# Fitting a minibinder to an ArsR family regulator

How does a small protein hold on to a surface that is both charged and oily? Charged groups give up water reluctantly unless a partner takes its place, while hydrophobic groups favor being covered. This site on an ArsR family transcriptional regulator from Micrococcales mixes the two, with acidic side chains, arginines and exposed backbone lying among leucines and a tryptophan.

The target sequence: MSTTTLTHVSALSRLGHALSDDTRTRILLALRDGPARPSALAGELGVSKQVMSNQLACLRGCGLVTTTAEGRNVWYALADPRLGQTLGELLELTLTIDPDCRSAAGCTCA

The starting binder, 76 residues long: QSPIEAMLERNREALEDGIMTKKQLIERLKHMIDMRKRFVKKLEKKDSKHAKAKAKDYKEQIKMIKKDLKEVKAMN

Predicted complex (target, then binder):
Amino acid sequence: MSTTTLTHVSALSRLGHALSDDTRTRILLALRDGPARPSALAGELGVSKQVMSNQLACLRGCGLVTTTAEGRNVWYALADPRLGQTLGELLELTLTIDPDCRSAAGCTCA
Amino acid sequence: QSPIEAMLERNREALEDGIMTKKQLIERLKHMIDMRKRFVKKLEKKDSKHAKAKAKDYKEQIKMIKKDLKEVKAMN
């Protein structure tokens, strides 16, 4: 992946795109609580191994997660501890805006 | 096995596999507790059945994480 034309707006938009999918968001939130193997994440989130593999590949390609090989296992973690902290602040902000998530159900920005 | 129990188990596996040190795991467990406490505080300010149910769930998660933290601190 090339980094030839990143701007602050573009970088922020790319993070927003990653977060627009519920499964990708749940993966990132789960990884705040520690590194994980794909099979563990798939079981934890209740999605197929294929769906998990595809979403992890997307997140890795976006630079949001990294991998560490340990023997035959591949462990995924957030690329930067600051991402975990940022996601926590975003969650806190959403609880301030709509703690019951009612506004989220009414959002029509396609 | 509940989702929070599965999460705590994978943290133990990460420790066993050398992905995290004991010190790193303790720090992470403390952070998980602190974040959930902040969410409980925010949710309890709302007068909503959904918010109260969610706060109760976080309180149960905090209890389980605190138990795990005590066990991790007692290791070797």
């Amino acid at each position: 992946m090339s980094t030839t034309t990143l701007t602050h707006v573009s970088a922020l938009s790319r993070l927003g795109h990653a977060l627009s999918d519920d499964t990708r968001t749940r993966i990132l939130l789960a990884l705040r609580d520690g590194p994980a193997r794909p099979s563990a994440l798939a079981g934890e989130l209740g999605v197929s191994k294929q769906v998990m593999s595809n979403q992890l590949a997307c997140l890795r390609g976006c630079g949001l997660v990294t991998t560490t090989a340990e023997g035959r296992n591949v462990w995924y973690a957030l690329a930067d501890p600051r991402l975990g902290q940022t996601l926590g602040e975003l969650l806190e902000l959403t609880l301030t805006i709509d703690p019951d998530c009612r506004s989220a159900a009414g959002c029509t920005c396609a | 096995q509940s989702p929070i129990e599965a999460m705590l188990e994978r943290n133990r596996e990460a420790l066993e596999d050398g992905i995290m040190t004991k010190k790193q795991l303790i720090e992470r467990l403390k952070h998980m507790i602190d974040m959930r406490k902040r969410f409980v505080k925010k949710l309890e300010k709302k007068d909503s059945k959904h918010a109260k149910a969610k706060a109760k769930d976080y309180k149960e998660q905090i209890k389980m994480i605190k138990k795990d933290l005590k066990e991790v601190k007692a290791m070797n």

The binder's first helix lies against the target's Asp33 to Arg37 stretch and Trp75. Its second helix runs from the target's Arg32 toward the helix bearing Glu89, Glu92 and Leu95.

Each step makes one substitution in the template, meaning the best design so far. All structures and outcomes here come from computation, and none from experiment.

## Arg38 to Tyr

Does Arg38 to Tyr enhance affinity, reduce it or leave it alone? It reduces predicted affinity, so the starting design remains the template.

On the binder's second helix, Arg38 forms salt bridges with the target's Glu89 and Glu92. The variant cannot be placed reliably, but a neutral tyrosine would forfeit that charge pairing, which probably explains the loss.

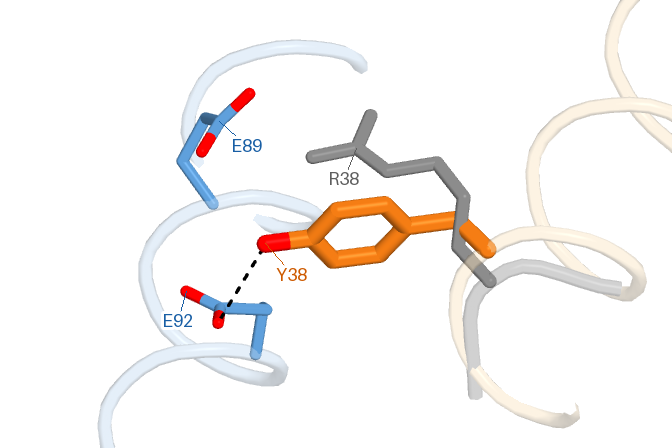
Arg38 to Tyr beside the target's Glu89 and Glu92, with the old side chain gray, the new one orange and target residues blue. Here and below, any dashes link polar atoms that lie close in one sampled model; a bond that most other predictions lack is treated as absent in the text.

## Phe39 to Leu

Is it true that Phe39 to Leu costs the binder some binding? No, predicted binding is retained, though with no gain the template keeps Phe39.

This second-helix ring rests against the target's Leu91, Glu92 and Leu95. Leucine may supply enough hydrophobic surface to stand in for it, although the variant's position on the target is uncertain.

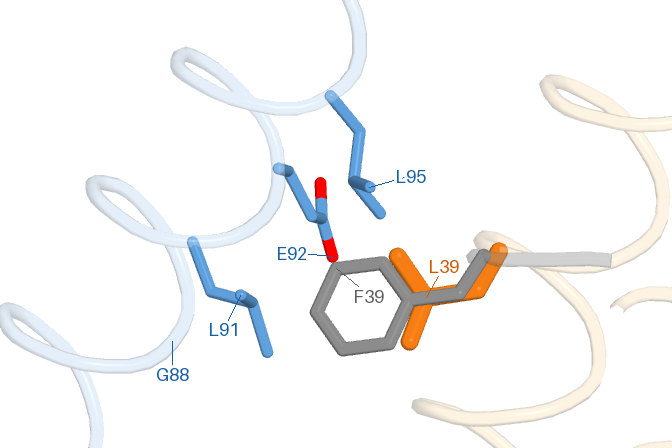
Phe39 to Leu among the target's Gly88, Leu91, Glu92 and Leu95.

## Phe39 to Lys

If we need a binder at least as good as the template, does Phe39 to Lys clear that bar? No, it is predicted to fall short, and Phe39 stays.

Lysine might seem a partner for the target's Glu92, but it would also bring a charge up against Leu91 and Leu95. With no dependable structure for the variant, that mismatch remains an inference.

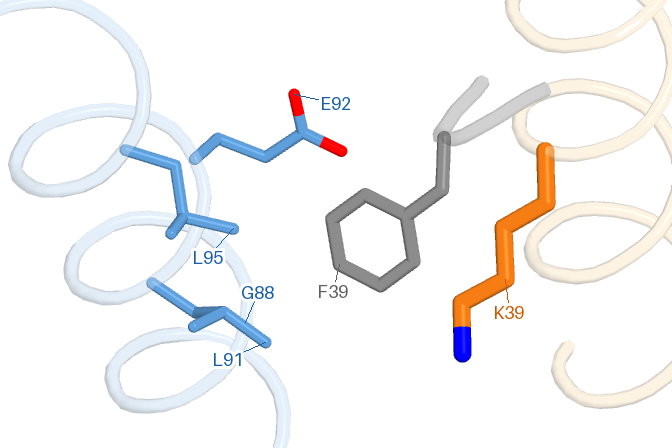
Phe39 to Lys, with the target's Gly88, Leu91, Glu92 and Leu95.

## His50 to Ser

Is His50 to Ser enhancing, reducing or neutral for affinity? It is computed to be neutral and is not carried forward.

His50, on the binder's third helix, has no consistent contact with the target, so there may be little to lose. How the serine variant sits is unresolved.

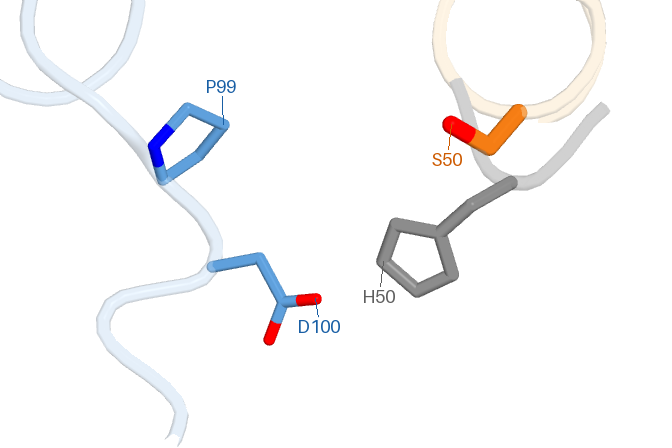
His50 to Ser, shown with the target's Pro99 and Asp100.

## Phe39 to Asn

Would Phe39 to Asn give up some binding? Yes, a loss is predicted, and the template is unchanged.

The variant has no trustworthy modelled placement, but a small polar amide is unlikely to cover the target's Leu91 and Leu95 as the ring does. Together with leucine and lysine, this suggests that binder position 39 needs a substantial nonpolar surface.

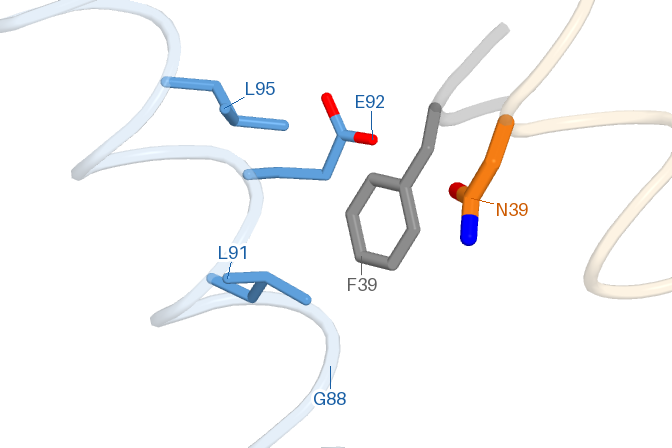
Phe39 to Asn near the target's Gly88, Leu91, Glu92 and Leu95.

## Arg36 to Met

Does the Arg36 to Met variant measure up to the template? No, its predicted binding is weaker, so arginine stays.

Arg36 reaches from the binder's second helix to form a salt bridge with the target's Asp33. Methionine is long and flexible too, but uncharged. The missing charge is the likely cause, though the variant's contacts cannot be assigned with confidence.

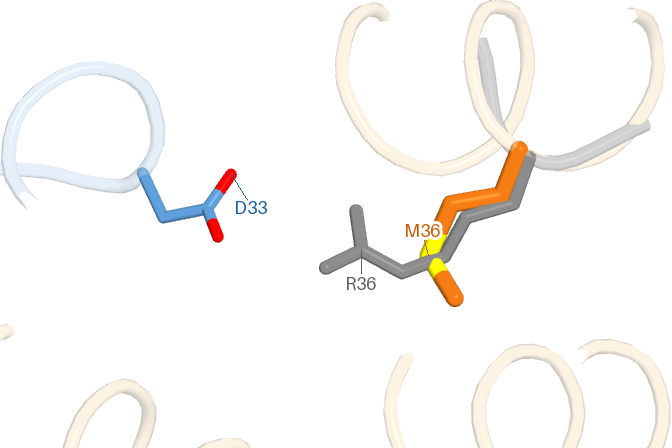
Arg36 to Met beside the target's Asp33, with the variant laid onto the earlier design's pose.

## Lys46 to Val

Does Lys46 to Val raise affinity, lower it or make no difference? Predicted affinity is about the same, and the template keeps lysine.

In this binder loop, Lys46 has no regular partner at this stage. Valine meets the target's Pro99, and elsewhere the binder's Arg10 picks up the target's Ala40. Added contacts do not necessarily make a better design.

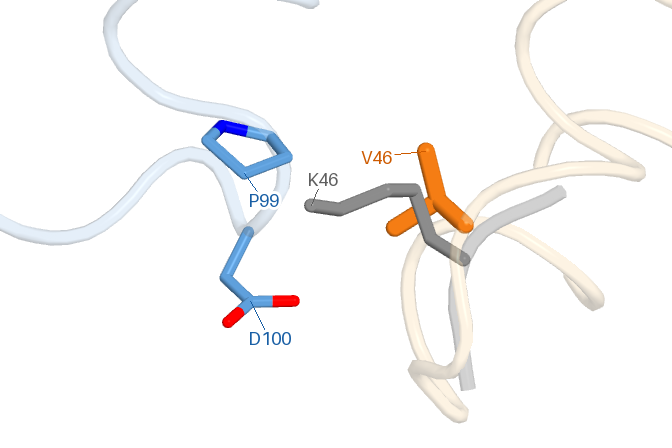
Lys46 to Val, with the target's Pro99 and Asp100.

## Lys42 to Ile

Is it true that Lys42 to Ile weakens binding? No, the binder gains predicted binding, and this variant becomes the template.

Lys42, on the second helix, lies against the target's Glu92 and forms a salt bridge with it. Isoleucine gives up the bridge, still touches Glu92 and also reaches Leu95. Exposed salt bridges often contribute little because water competes for both charges, so covering a target leucine is plausibly the better trade.

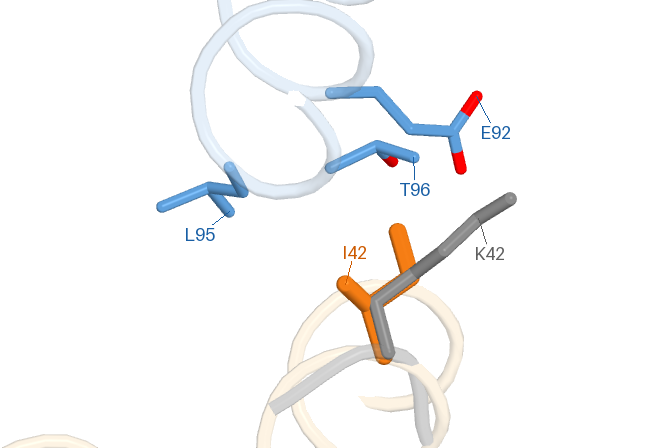
Lys42 to Ile beside the target's Glu92, Leu95 and Thr96.

## Ala6 to Leu

Is Ala6 to Leu at least as good as the new template? Yes, it matches it in the predictions, but a tie leaves Ala6 in place.

Ala6, on the binder's first helix, makes no lasting contact here. Leucine extends to the target's Glu44, a charged residue that probably offers it little hydrophobic reward.

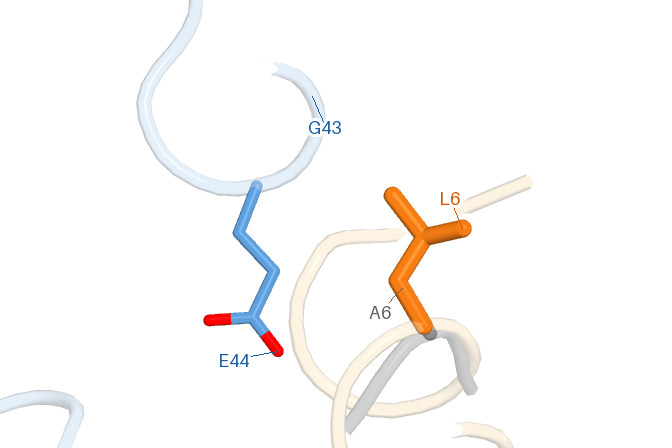
Ala6 to Leu near the target's Gly43 and Glu44.

## Phe39 to Tyr

Where does Phe39 to Tyr belong: enhancing, reducing or neutral? It enhances predicted affinity by a large margin and joins Ile42 in the template.

Tyrosine preserves the ring's packing against the target's Leu91, Glu92 and Leu95, and adds hydrogen bonds to Arg32 and the backbone of Gly88. The binder's Met35 also settles against that glycine. The likely advantage is that tyrosine offers a polar tip while keeping the nonpolar face that lysine and asparagine lack.

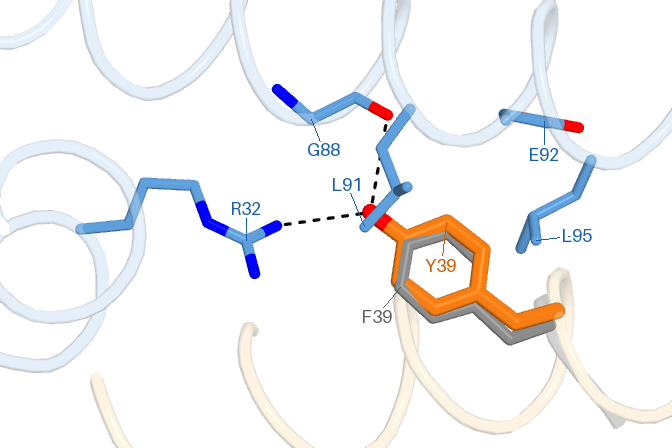
Phe39 to Tyr among the target's Arg32, Gly88, Leu91, Glu92 and Leu95.

## Ala6 to Leu, with Tyr39 present

Would Ala6 to Leu cost this template some binding? Yes, predicted binding drops, and alanine stays.

Ala6 now touches the target's Glu44, as does leucine. Elsewhere, the binder's Arg10 gains contact with the target's Ala40, and binder residues Ser48 and His50 form hydrogen bonds to the target's Asp100. Meanwhile, the binder's Lys46 loses the hydrogen bond it makes in this template to the target's Leu95 backbone. That loss may matter, but the local contacts do not explain the result.

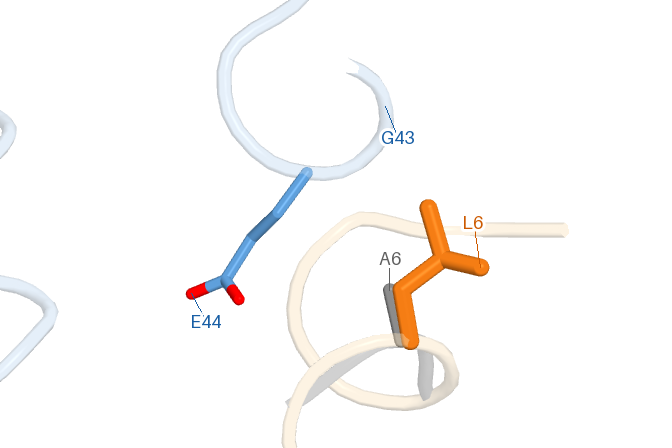
Ala6 to Leu, with the target's Gly43 and Glu44.

## Leu43 to Val

Does Leu43 to Val reach the standard of the template? No, its predicted binding falls far short, so Leu43 remains.

Leu43, on the second helix, only grazes the target's Leu95, whereas valine packs against it. Yet the binder loses the Arg38 salt bridge to the target's Glu89, along with hydrogen bonds from Tyr39 and Lys46 to the target backbone at Gly88 and Leu95. Valine is shorter and less suited to helices, so it may shift how this whole segment sits.

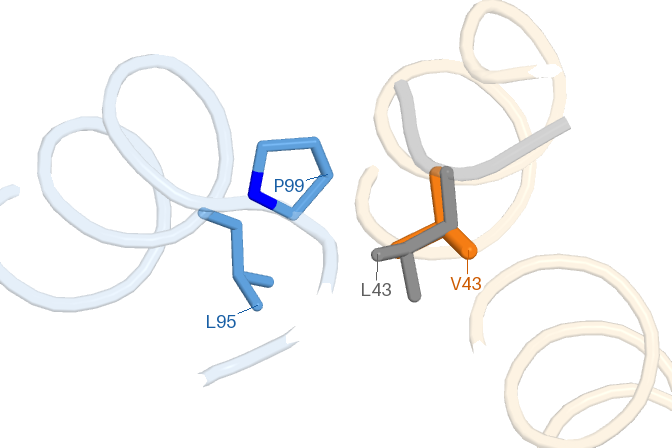
Leu43 to Val beside the target's Leu95 and Pro99.

## Asp17 to His

Does Asp17 to His help affinity, hurt it or neither? It hurts predicted affinity and is set aside.

Asp17, on the binder's first helix, leans on the target's Trp75. Histidine keeps that contact and adds packing and a hydrogen bond with Glu70. Other binder residues gain contacts with the target's Ala40 and Asp100, while the binder's Lys46 again loses its bond to the Leu95 backbone. The contacts give no clear reason for the decline.

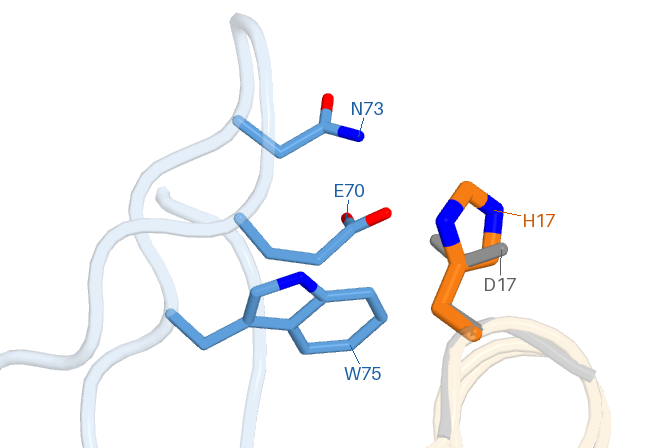
Asp17 to His near the target's Glu70, Asn73 and Trp75.

## Ala14 to Tyr

Is it true that Ala14 to Tyr sacrifices binding? Yes, the predicted loss is large, and the template keeps alanine.

The methyl group of Ala14, on the first helix, sits against the target's Trp75. No reliable arrangement emerges for the variant, but there is probably too little room here for an aromatic ring.

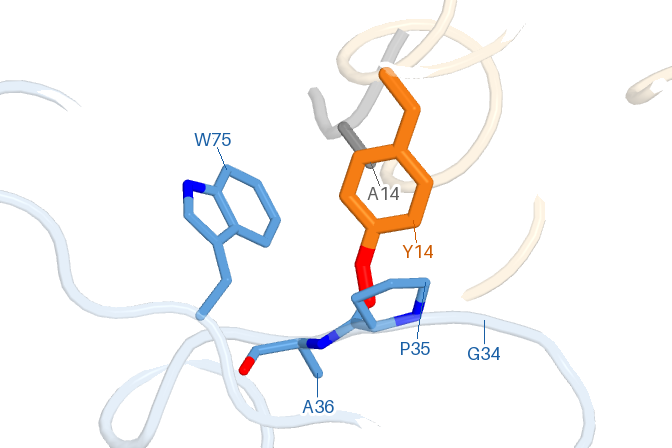
Ala14 to Tyr among the target's Gly34, Pro35, Ala36 and Trp75.

## Leu29 to Tyr

Does Leu29 to Tyr clear the bar set by the template? Yes, it is predicted to surpass it, and Tyr29 is carried forward.

Neither residue at this second-helix position makes a persistent contact with the target, so the interface does not explain the gain. An effect on the binder's own packing is one possibility.

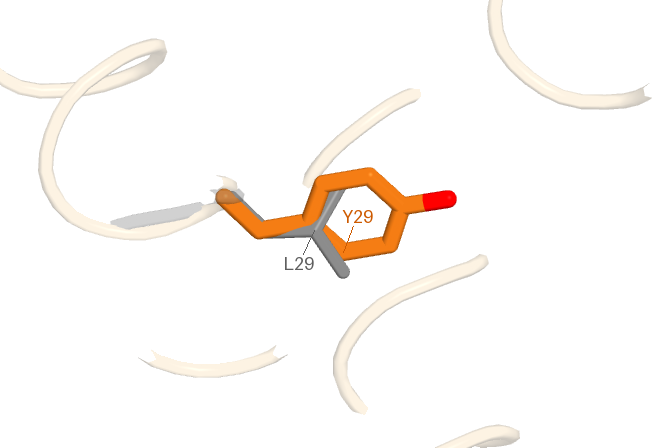
Leu29 to Tyr, with no target residue close enough to be drawn.

## Ala6 to Leu, with Tyr29 present

On this template, is Ala6 to Leu enhancing, reducing or neutral? It is neutral for predicted affinity and is not adopted.

Both alanine and leucine touch the target's Glu44. The larger side chain finds no new partner, which fits its failure to improve any template on which it is tried.

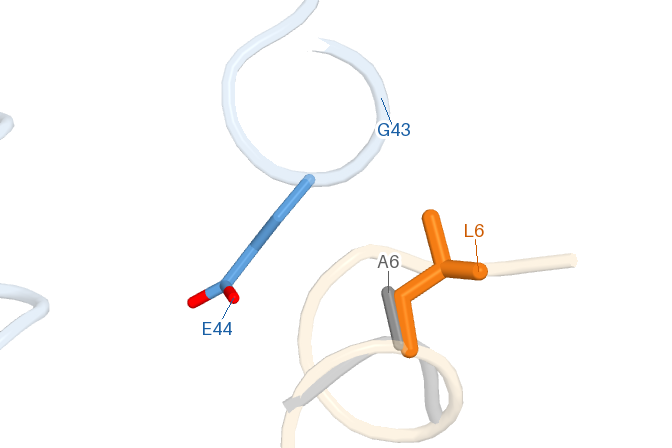
Ala6 to Leu beside the target's Gly43 and Glu44.

## Ile42 to Met

Would Ile42 to Met cost the binder some of its hold? Yes, predicted binding falls sharply, and isoleucine stays.

Ile42 contacts the target's Glu92 and Leu95, but methionine keeps only Glu92. The binder's Arg38 also stops packing against that glutamate, and its Tyr39 loses the hydrogen bond to the target's Gly88 backbone. Both side chains are hydrophobic, so shape seems to matter: branched isoleucine covers Leu95, where flexible methionine and lysine do not.

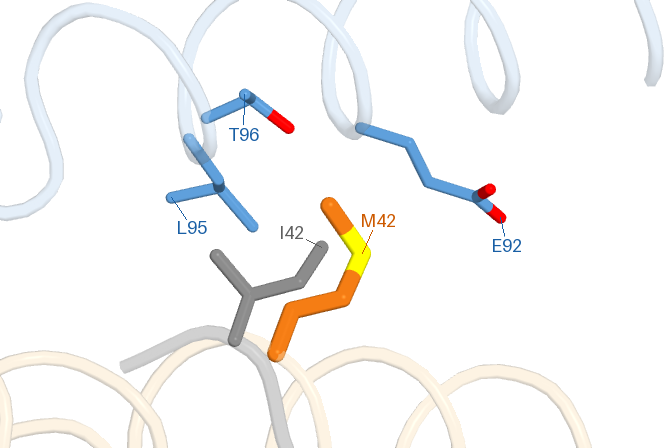
Ile42 to Met, with the target's Glu92, Leu95 and Thr96.

## The resulting design

The best design combines Lys42 to Ile, Phe39 to Tyr and Leu29 to Tyr. Its predicted binding is far better than that of the start, and its interface is modelled with confidence.

Its sequence: QSPIEAMLERNREALEDGIMTKKQLIERYKHMIDMRKRYVKILEKKDSKHAKAKAKDYKEQIKMIKKDLKEVKAMN

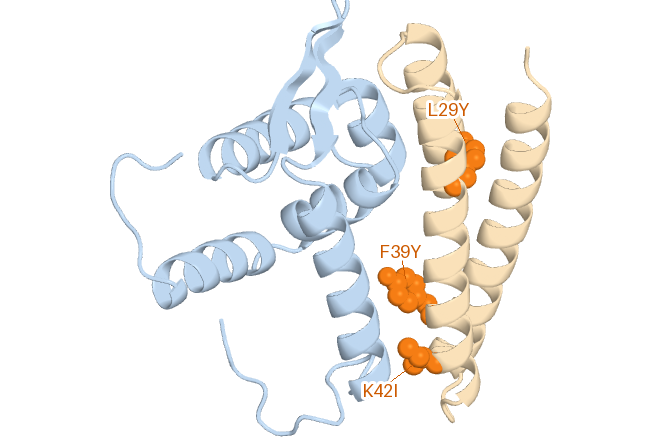
The whole final complex, with the target pale blue, the binder pale orange and the side chains that differ from the start as orange spheres.

## What this target wants from a binder

On the binder's second helix, the predictions favor hydrophobic cover for the target's Leu91 and Leu95, with polar partners close by. Tyr39 supplies both packing and hydrogen bonds, and Ile42 adds a compact, branched surface. Arg36 and Arg38 provide positive charge for the target's Asp33, Glu89 and Glu92. Leu43 and Tyr29 are also favored in the binder, despite little or no direct contact.

On the first helix, the predictions favor a small residue at position 14 and aspartate over histidine at 17, both facing the target's Trp75. The binder's Arg10, Asn11 and Arg28 form hydrogen bonds to the target backbone between Ala30 and Pro35, and its Glu13 pairs with the target's Arg37, though no substitution tests these positions.

The predictions argue against removing the charge at binder positions 36 or 38, putting lysine or asparagine at 39, or adding a bulky ring at 14, and they offer no reason to put leucine at 6. Even conservative substitutions deserve caution, since methionine at 42 and valine at 43 each bring a large predicted loss.